User: The target is an anti-anti-sigma regulatory factor from Nocardioides: MGTITWEAGQHRLRLAGRFEEGDRGAVEDALAAIGDPGPVFIVDLTAVDSLDPSVVEILAACERAEGCRVSVLRRSGSEVDRMLSERGA

The starting nanobody, numbered sequentially along its chain, is: EVQLQASGGGLVQAGGSLRLSCAASRSISDIALMGWYRQAPGKQRELVASINSKGHTYYPDSVKGRFAISRDNAENTVYLQMNSLKPEDTAVYYCNTINRDGEDFWGQGTQVTVSS

Folding the sequences together gives this model.
Amino acid sequence: MGTITWEAGQHRLRLAGRFEEGDRGAVEDALAAIGDPGPVFIVDLTAVDSLDPSVVEILAACERAEGCRVSVLRRSGSEVDRMLSERGA
Amino acid sequence: EVQLQASGGGLVQAGGSLRLSCAASRSISDIALMGWYRQAPGKQRELVASINSKGHTYYPDSVKGRFAISRDNAENTVYLQMNSLKPEDTAVYYCNTINRDGEDFWGQGTQVTVSS
């Protein structure tokens, strides 16, 4: 599993490396730990090599939610960008 | 690369108001998160306001109800309105942006001094 880091000073949840289907629970837990109605924050995927579609769906659904307090960042033109864009993110 | 210029600081009496401005050298329309931070001598830098591209805002309890962040995309400027100022608000105030590529940019600080 890749790394998940909370950078409290910038309100940024940074994911790096590879995330497979078995990793989705850790990603869900990280998002839940930041809380609701927690801070306005960033999920930064710019260092992600690959995401399983189930992890992509969690992140896309999070960003689509009404009153979205999360911005999901990714490198423009990357595979991650394409997968998120296909899901309305 | 975005350059940020923070201004509007100064000396003000307790109970007074100040409006800080953070002017960006480029368009801020695609900036994911903008924030105002402050740092008093001997203390850690702390967030006092943030705003995302959808207009959602956040304030810690220490300033909630007294400070308001806003953005003006036409002027490429982010503002911090500070009301009911207290001596405890004395600090150097910094603006920050995080763009869509995950890059951080910081302005130079502007001093705010609140006298009793």

All structures and binding effects here are predicted, not measured.

Would Asp104→Leu in the binder be a gain or a loss for binding?

Model: A predicted gain. This CDR3 position trades a salt bridge with target Arg12 for packing against target Gln10, while binder Asn52 and Lys54 pick up contacts with target Ser71. The added contacts may outweigh the lost charge pair. Leu104 is carried forward.

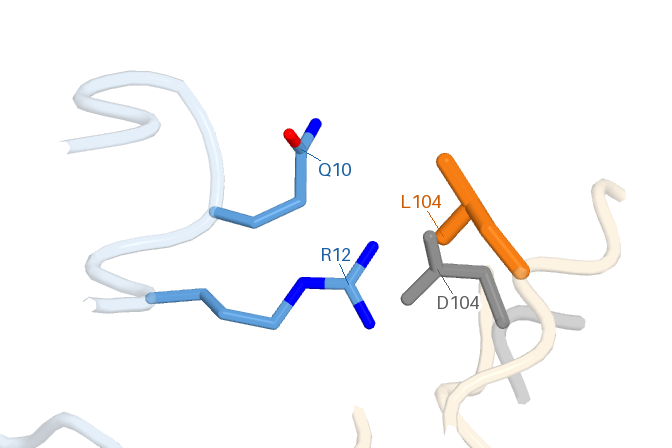
Asp104→Leu beside target Gln10 and Arg12, with the old side chain gray, the new one orange and target residues blue. In every panel, a dashed line is a polar contact in that particular model; a bond that most other predictions lack is treated as absent in the text.

User: Any binding benefit from Ile98→Pro?

Model: None, it's a large predicted liability. Ile98 in CDR3 rests against target Gln10 and Arg12, and the proline variant cannot be placed reliably. Proline may both remove that packing and distort the backbone.

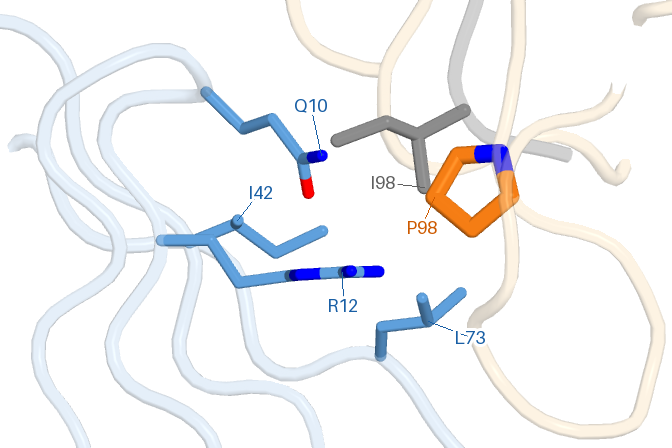
Ile98→Pro with target Gln10, Arg12, Ile42 and Leu73.

User: Would Lys54→Arg be considered affinity-maturing?

Model: No, it sharply erodes predicted affinity. Lys54 in CDR2 hydrogen-bonds to the target backbone at Glu63, Cys68 and Val70, whereas arginine keeps only the Glu63 bond. Its broader head probably fits this site less well despite the matching charge.

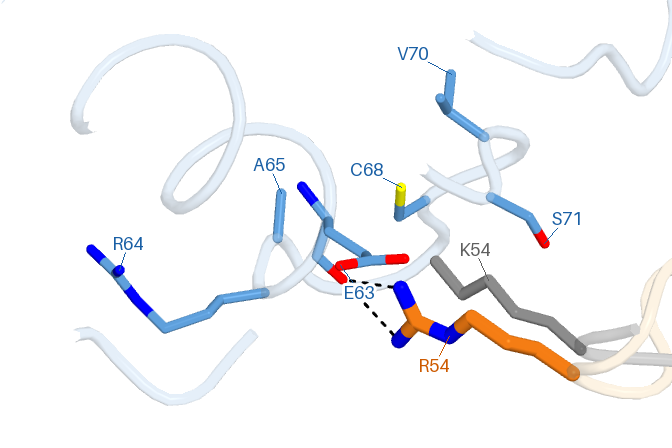
Lys54→Arg with target Glu63, Cys68, Val70 and Ser71.

User: Imagine the best design so far with only Ser53→Gln/Ile98→Asp changed. How would its affinity compare?

Model: Much lower, by prediction. Ser53 in CDR2 hydrogen-bonds to target Ser71 and binder Ile98 supplies packing, but the variant has no dependable bound arrangement. Losing isoleucine is a plausible cause, as with proline, though the substitutions aren't separated.

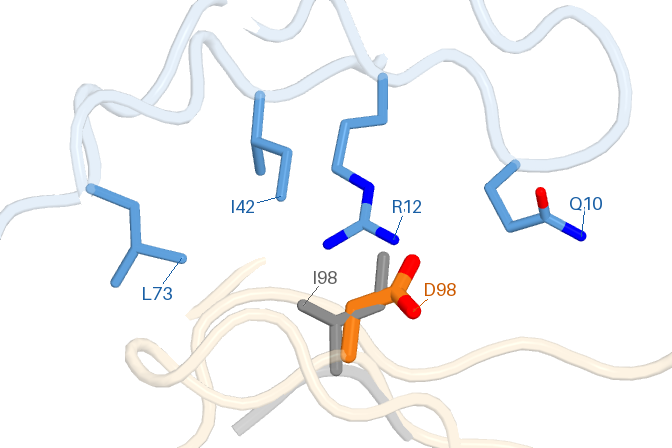
Ile98→Asp, overlaid on the earlier design's pose, with target Gln10 and Arg12.

User: Is Leu33→Tyr/Asp101→Glu a gain or a loss?

Model: A large predicted gain. In CDR1, Leu33 contacts only target Ile42, while tyrosine also reaches Gln10 and Phe41. Binder Tyr37 adds a hydrogen bond to target Gln10. In CDR3, position 101 keeps its backbone bond to target Thr46 but loses a salt bridge with target Arg75. The ring's wider coverage may explain the gain, but neither substitution is isolated. Both are carried forward.

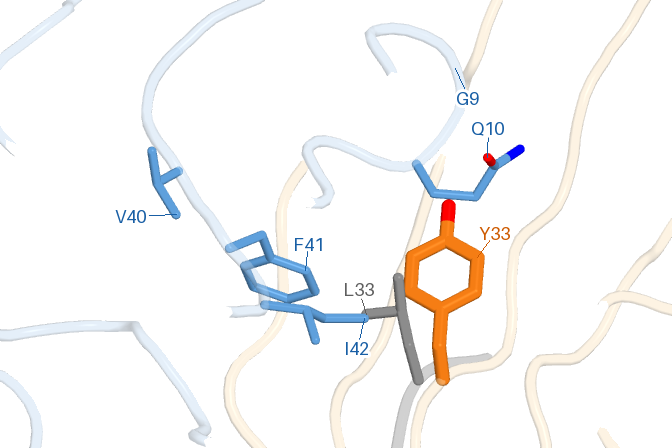
Leu33→Tyr with target Gln10, Phe41 and Ile42.

User: Does His56→Asp/Tyr58→Asp bring any benefit?

Model: None, it's a severe liability in the prediction. Both CDR2 rings lie against target Phe41. The aspartates contact target Val40 instead, and Asp58 forms a salt bridge with target Arg69. That pairing apparently cannot replace the aromatic packing, and binder Tyr33 and Ser50 lose touch with target Phe41 too.

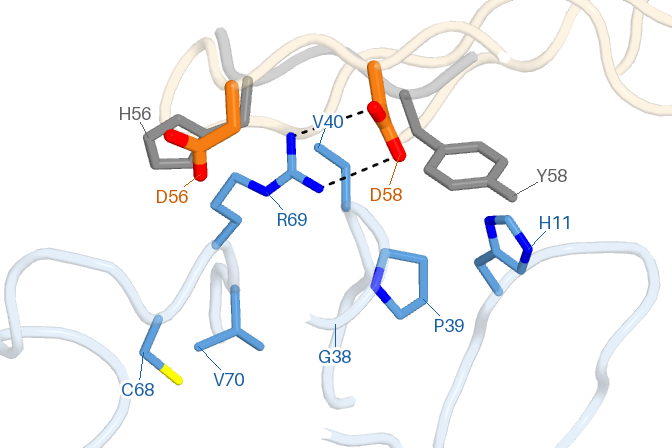
His56→Asp/Tyr58→Asp with target His11, Val40 and Arg69.

User: Would Tyr33→Leu/Leu104→Asp mature affinity?

Model: No, computed affinity falls steeply. Asp104 regains its salt bridge with target Arg12 and hydrogen-bonds to target Gln10, but Leu33 again reaches only target Ile42. This variant is the starting binder plus Glu101, so that substitution alone doesn't account for the progress.

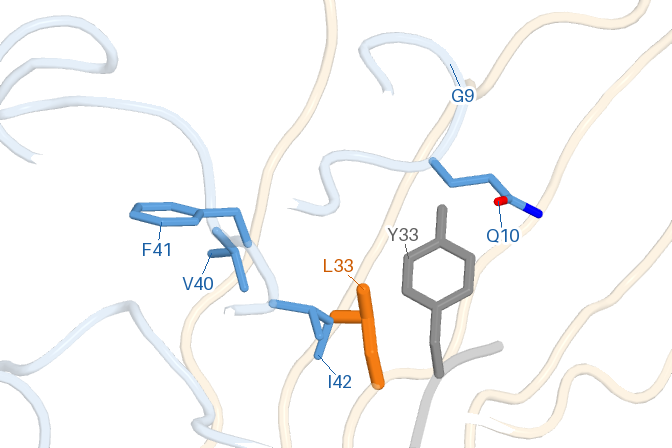
Tyr33→Leu with target Gln10, Phe41 and Ile42.

User: Suppose only Asn99→Tyr/Gly102→Arg is changed. How does affinity compare?

Model: It's predicted to be much lower. In CDR3, Asn99 grazes target Leu73, and tyrosine finds no lasting partner. Gly102 bonds through its backbone to target Arg12, whereas arginine pairs with target Asp81 and sits near the like-charged target Arg74. The binder shifts, losing contacts at target Gly9 and Gln10, so the new salt bridge seems to come at the expense of the original fit.

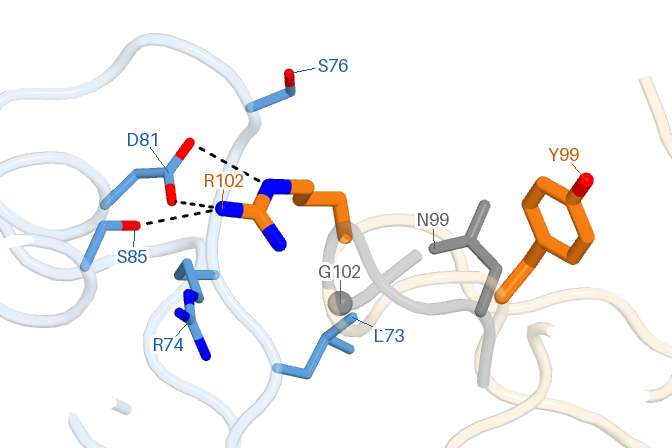
Asn99→Tyr/Gly102→Arg, with the old binder overlaid on the new pose, near target Leu73, Arg74 and Asp81.

User: Would Tyr33→Arg be a gain or a loss?

Model: A large predicted loss. Tyrosine's packing across target Gln10, Phe41 and Ile42 gives way to an uncertain placement of the binder. A flexible, charged side chain probably suits this largely nonpolar patch poorly.

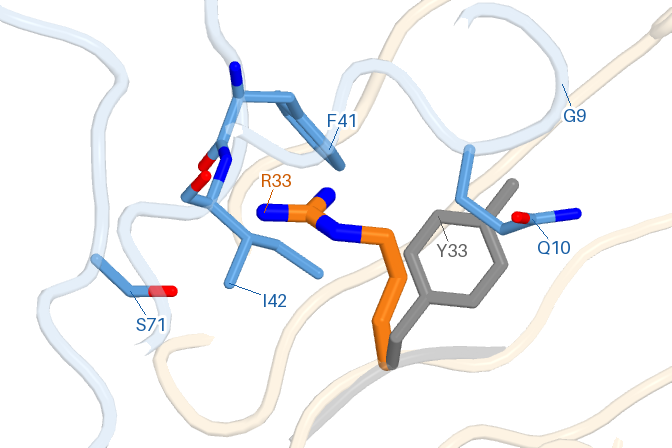
Tyr33→Arg, overlaid on the earlier design's pose, with target Gln10, Phe41 and Ile42.

User: Any benefit from Arg100→Ser?

Model: No real benefit or harm is predicted. Either residue at this CDR3 position only brushes the target around Thr46 and Leu73, suggesting that the side chain contributes little. Arg100 stays.

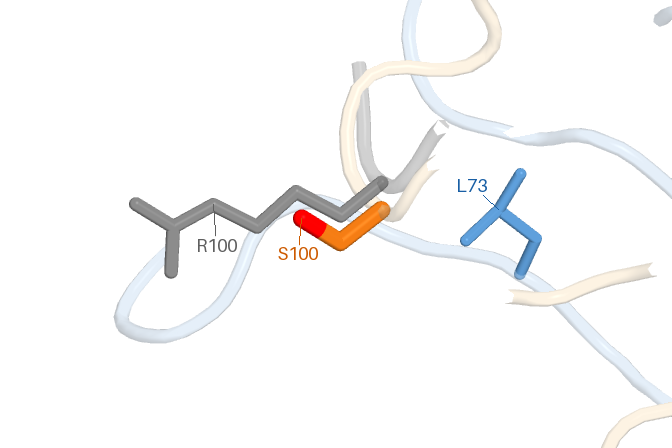
Arg100→Ser with target Leu73.

User: Does Asn52→Tyr count as affinity-maturing?

Model: No, it greatly erodes modelled affinity. Asn52 in CDR2 hydrogen-bonds to the target backbone at Phe41 and Arg69. Tyrosine bonds at target Gln10 and Val40 instead and lies against Phe41, which loses its contacts with binder Tyr33 and Ser50. The larger ring may displace its neighbours.

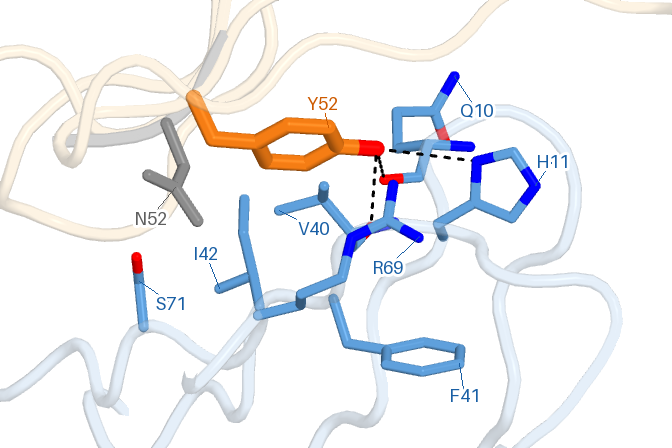
Asn52→Tyr with target Gln10, Val40, Phe41 and Arg69.

User: Picture a variant differing only by Tyr33→Phe/Lys54→Gly. How would it compare?

Model: Its expected affinity is far lower. It removes the hydroxyl of binder Tyr33 and the lysine side chain that meets target Glu63 and Ser71, and no reliable complex emerges. Either removal could be responsible.

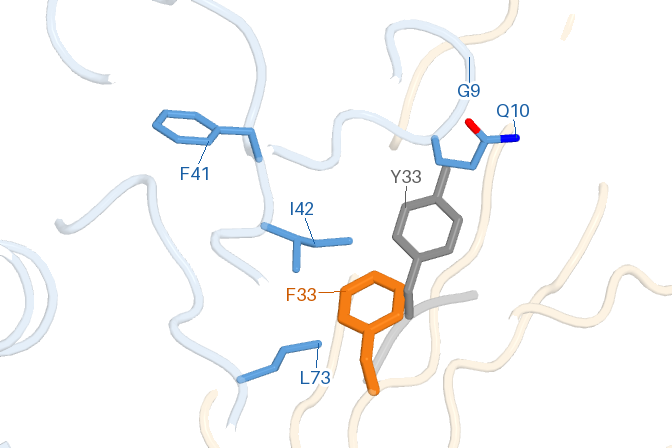
Tyr33→Phe with target Gln10, Phe41 and Ile42.

User: Is Ser50→Trp/Ile51→Leu a gain or a loss?

Model: A heavy predicted loss. In CDR2, Ser50 touches target Phe41, and tryptophan spreads across target Val40, Phe41 and Ile42. Meanwhile binder Tyr33 loses its hold on target Gln10 and Phe41, and position 51 loses its faint contact. The two rings may compete for one patch, though this variant alone can't assign the cause.

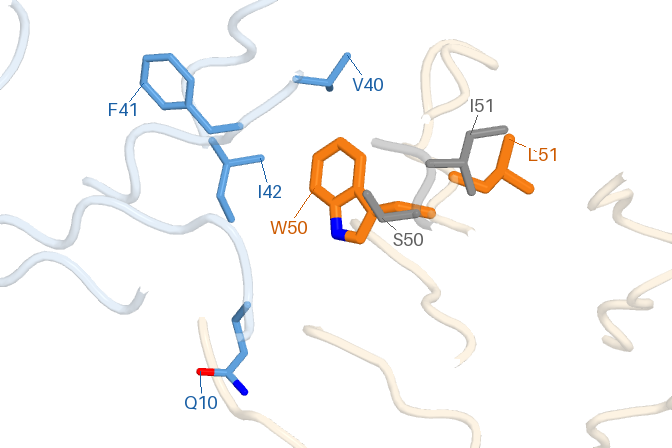
Ser50→Trp/Ile51→Leu with target Val40, Phe41 and Ile42.

User: Is there any benefit from Gly102→Ala?

Model: None, it's a major predicted liability. Alanine keeps the backbone bond to target Arg12 and adds packing with target Thr46, with mixed gains and losses in CDR2. The contacts don't explain so large a drop. The loop may need glycine's small size or backbone freedom.

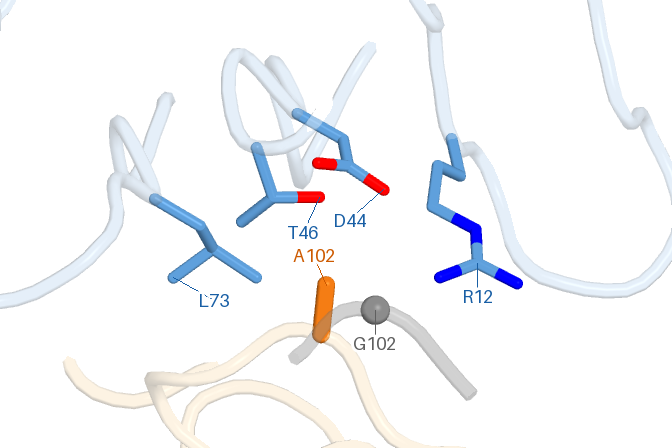
Gly102→Ala with target Arg12, Asp44 and Thr46.

User: Would Ile51→Leu alone mature affinity?

Model: No, predicted affinity stays about flat. Both residues merely skim target Phe41, and Ile51 stays. This points to Trp50 as the main problem in the earlier pair.

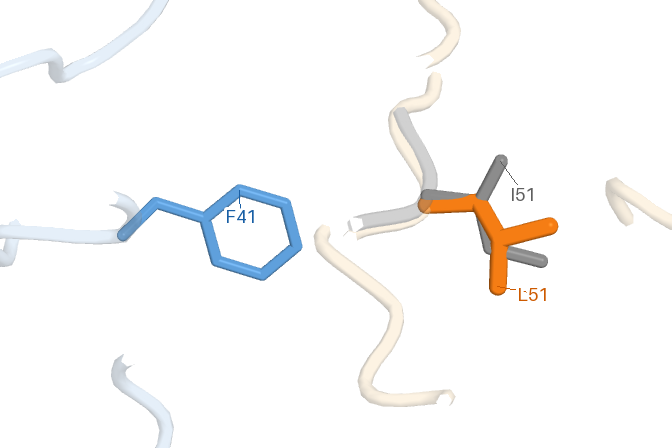
Ile51→Leu with target Phe41.

User: Imagine Ala32→Gln/Gly102→Ala on the best design so far. How would affinity compare?

Model: Much lower, in the prediction. Position 32 in CDR1 contacts target Leu73 either way, and Ala102 again meets target Thr46. However, binder Tyr37 and Asn52 lose hydrogen bonds to target Gln10 and Phe41, respectively. Since Ala102 is very costly by itself, glutamine's effect is unclear.

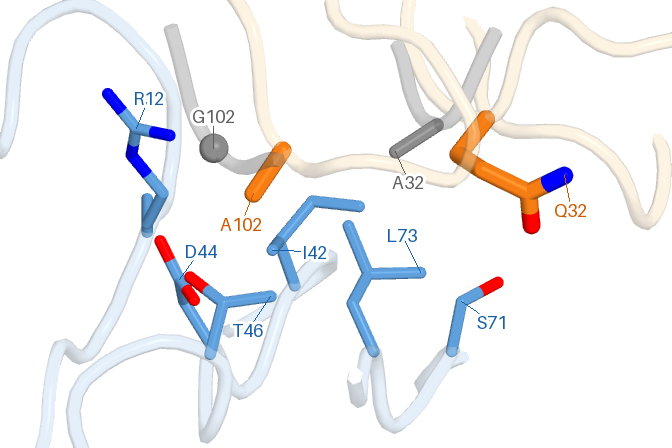
Ala32→Gln/Gly102→Ala with target Arg12, Thr46 and Leu73.

User: Would Asn52→Val be a gain or a loss?

Model: A large computed loss. Valine sits against target Val40 and Ser71, but its side chain cannot make asparagine's hydrogen bonds to the target backbone. Together with the tyrosine variant, this suggests a need for both compactness and suitably placed polar groups.

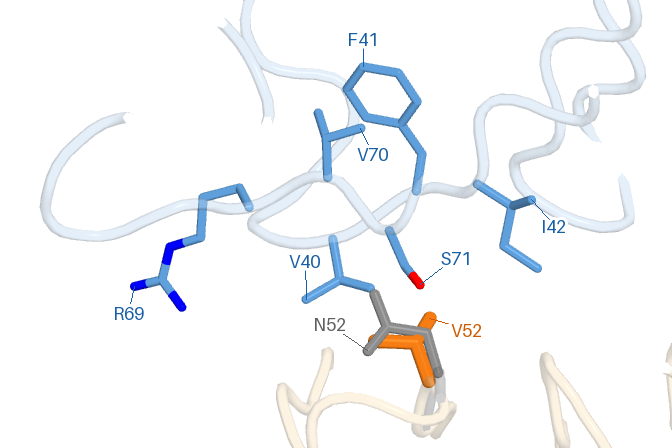
Asn52→Val with target Val40, Phe41, Arg69 and Ser71.

User: Any binding benefit from Tyr33→His?

Model: None, it's a serious predicted liability. Histidine keeps contact with target Ile42 but not Gln10 or Phe41, and binder Tyr37 and Asn52 lose hydrogen bonds. Like leucine, this smaller ring seems unable to span the patch.

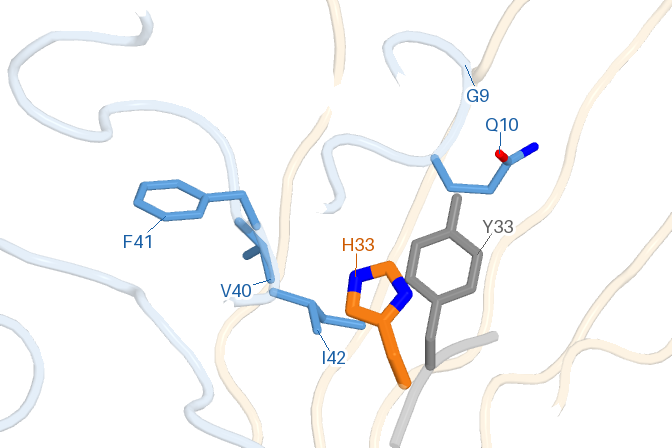
Tyr33→His with target Gln10, Phe41 and Ile42.

User: Which design is best overall?

Model: The one carrying Leu33→Tyr/Asp101→Glu/Asp104→Leu, which has a confidently modelled interface and is predicted to bind far better than the start: EVQLQASGGGLVQAGGSLRLSCAASRSISDIAYMGWYRQAPGKQRELVASINSKGHTYYPDSVKGRFAISRDNAENTVYLQMNSLKPEDTAVYYCNTINREGELFWGQGTQVTVSS

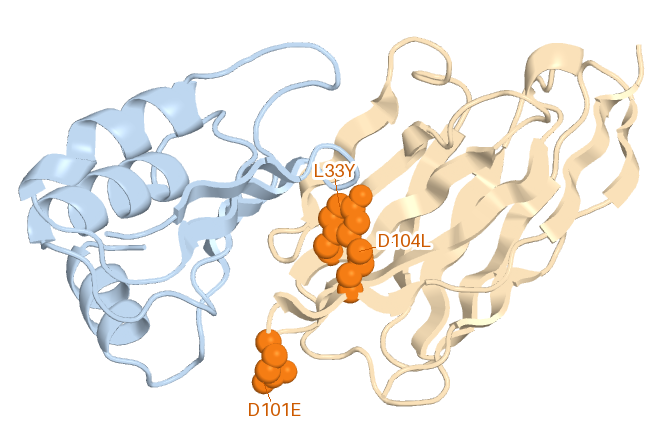
The final complex, with the target pale blue, the binder pale orange and the side chains that differ from the start as orange spheres.

User: What does this target want from a binder?

Model: The predictions favor close packing around target Gln10, Phe41 and Ile42. Binder Tyr33 spans that patch, the rings of His56 and Tyr58 flank it, and a small residue at 50 appears to leave them room. Nonpolar Ile98 and Leu104 in the binder cover target Gln10, which framework Tyr37 also hydrogen-bonds.

They also favor specific polar contacts with the target backbone, from binder Asn52 and Lys54, and glycine at binder position 102 beside target Arg12. Binder positions 51 and 100 tolerate the substitutions tried, without gain.

The predictions argue against bulky residues at binder positions 50 and 52, even alanine at 102, arginine at 54, proline at 98, and smaller or charged replacements for Tyr33. They likewise disfavor giving up established packing for a new salt bridge.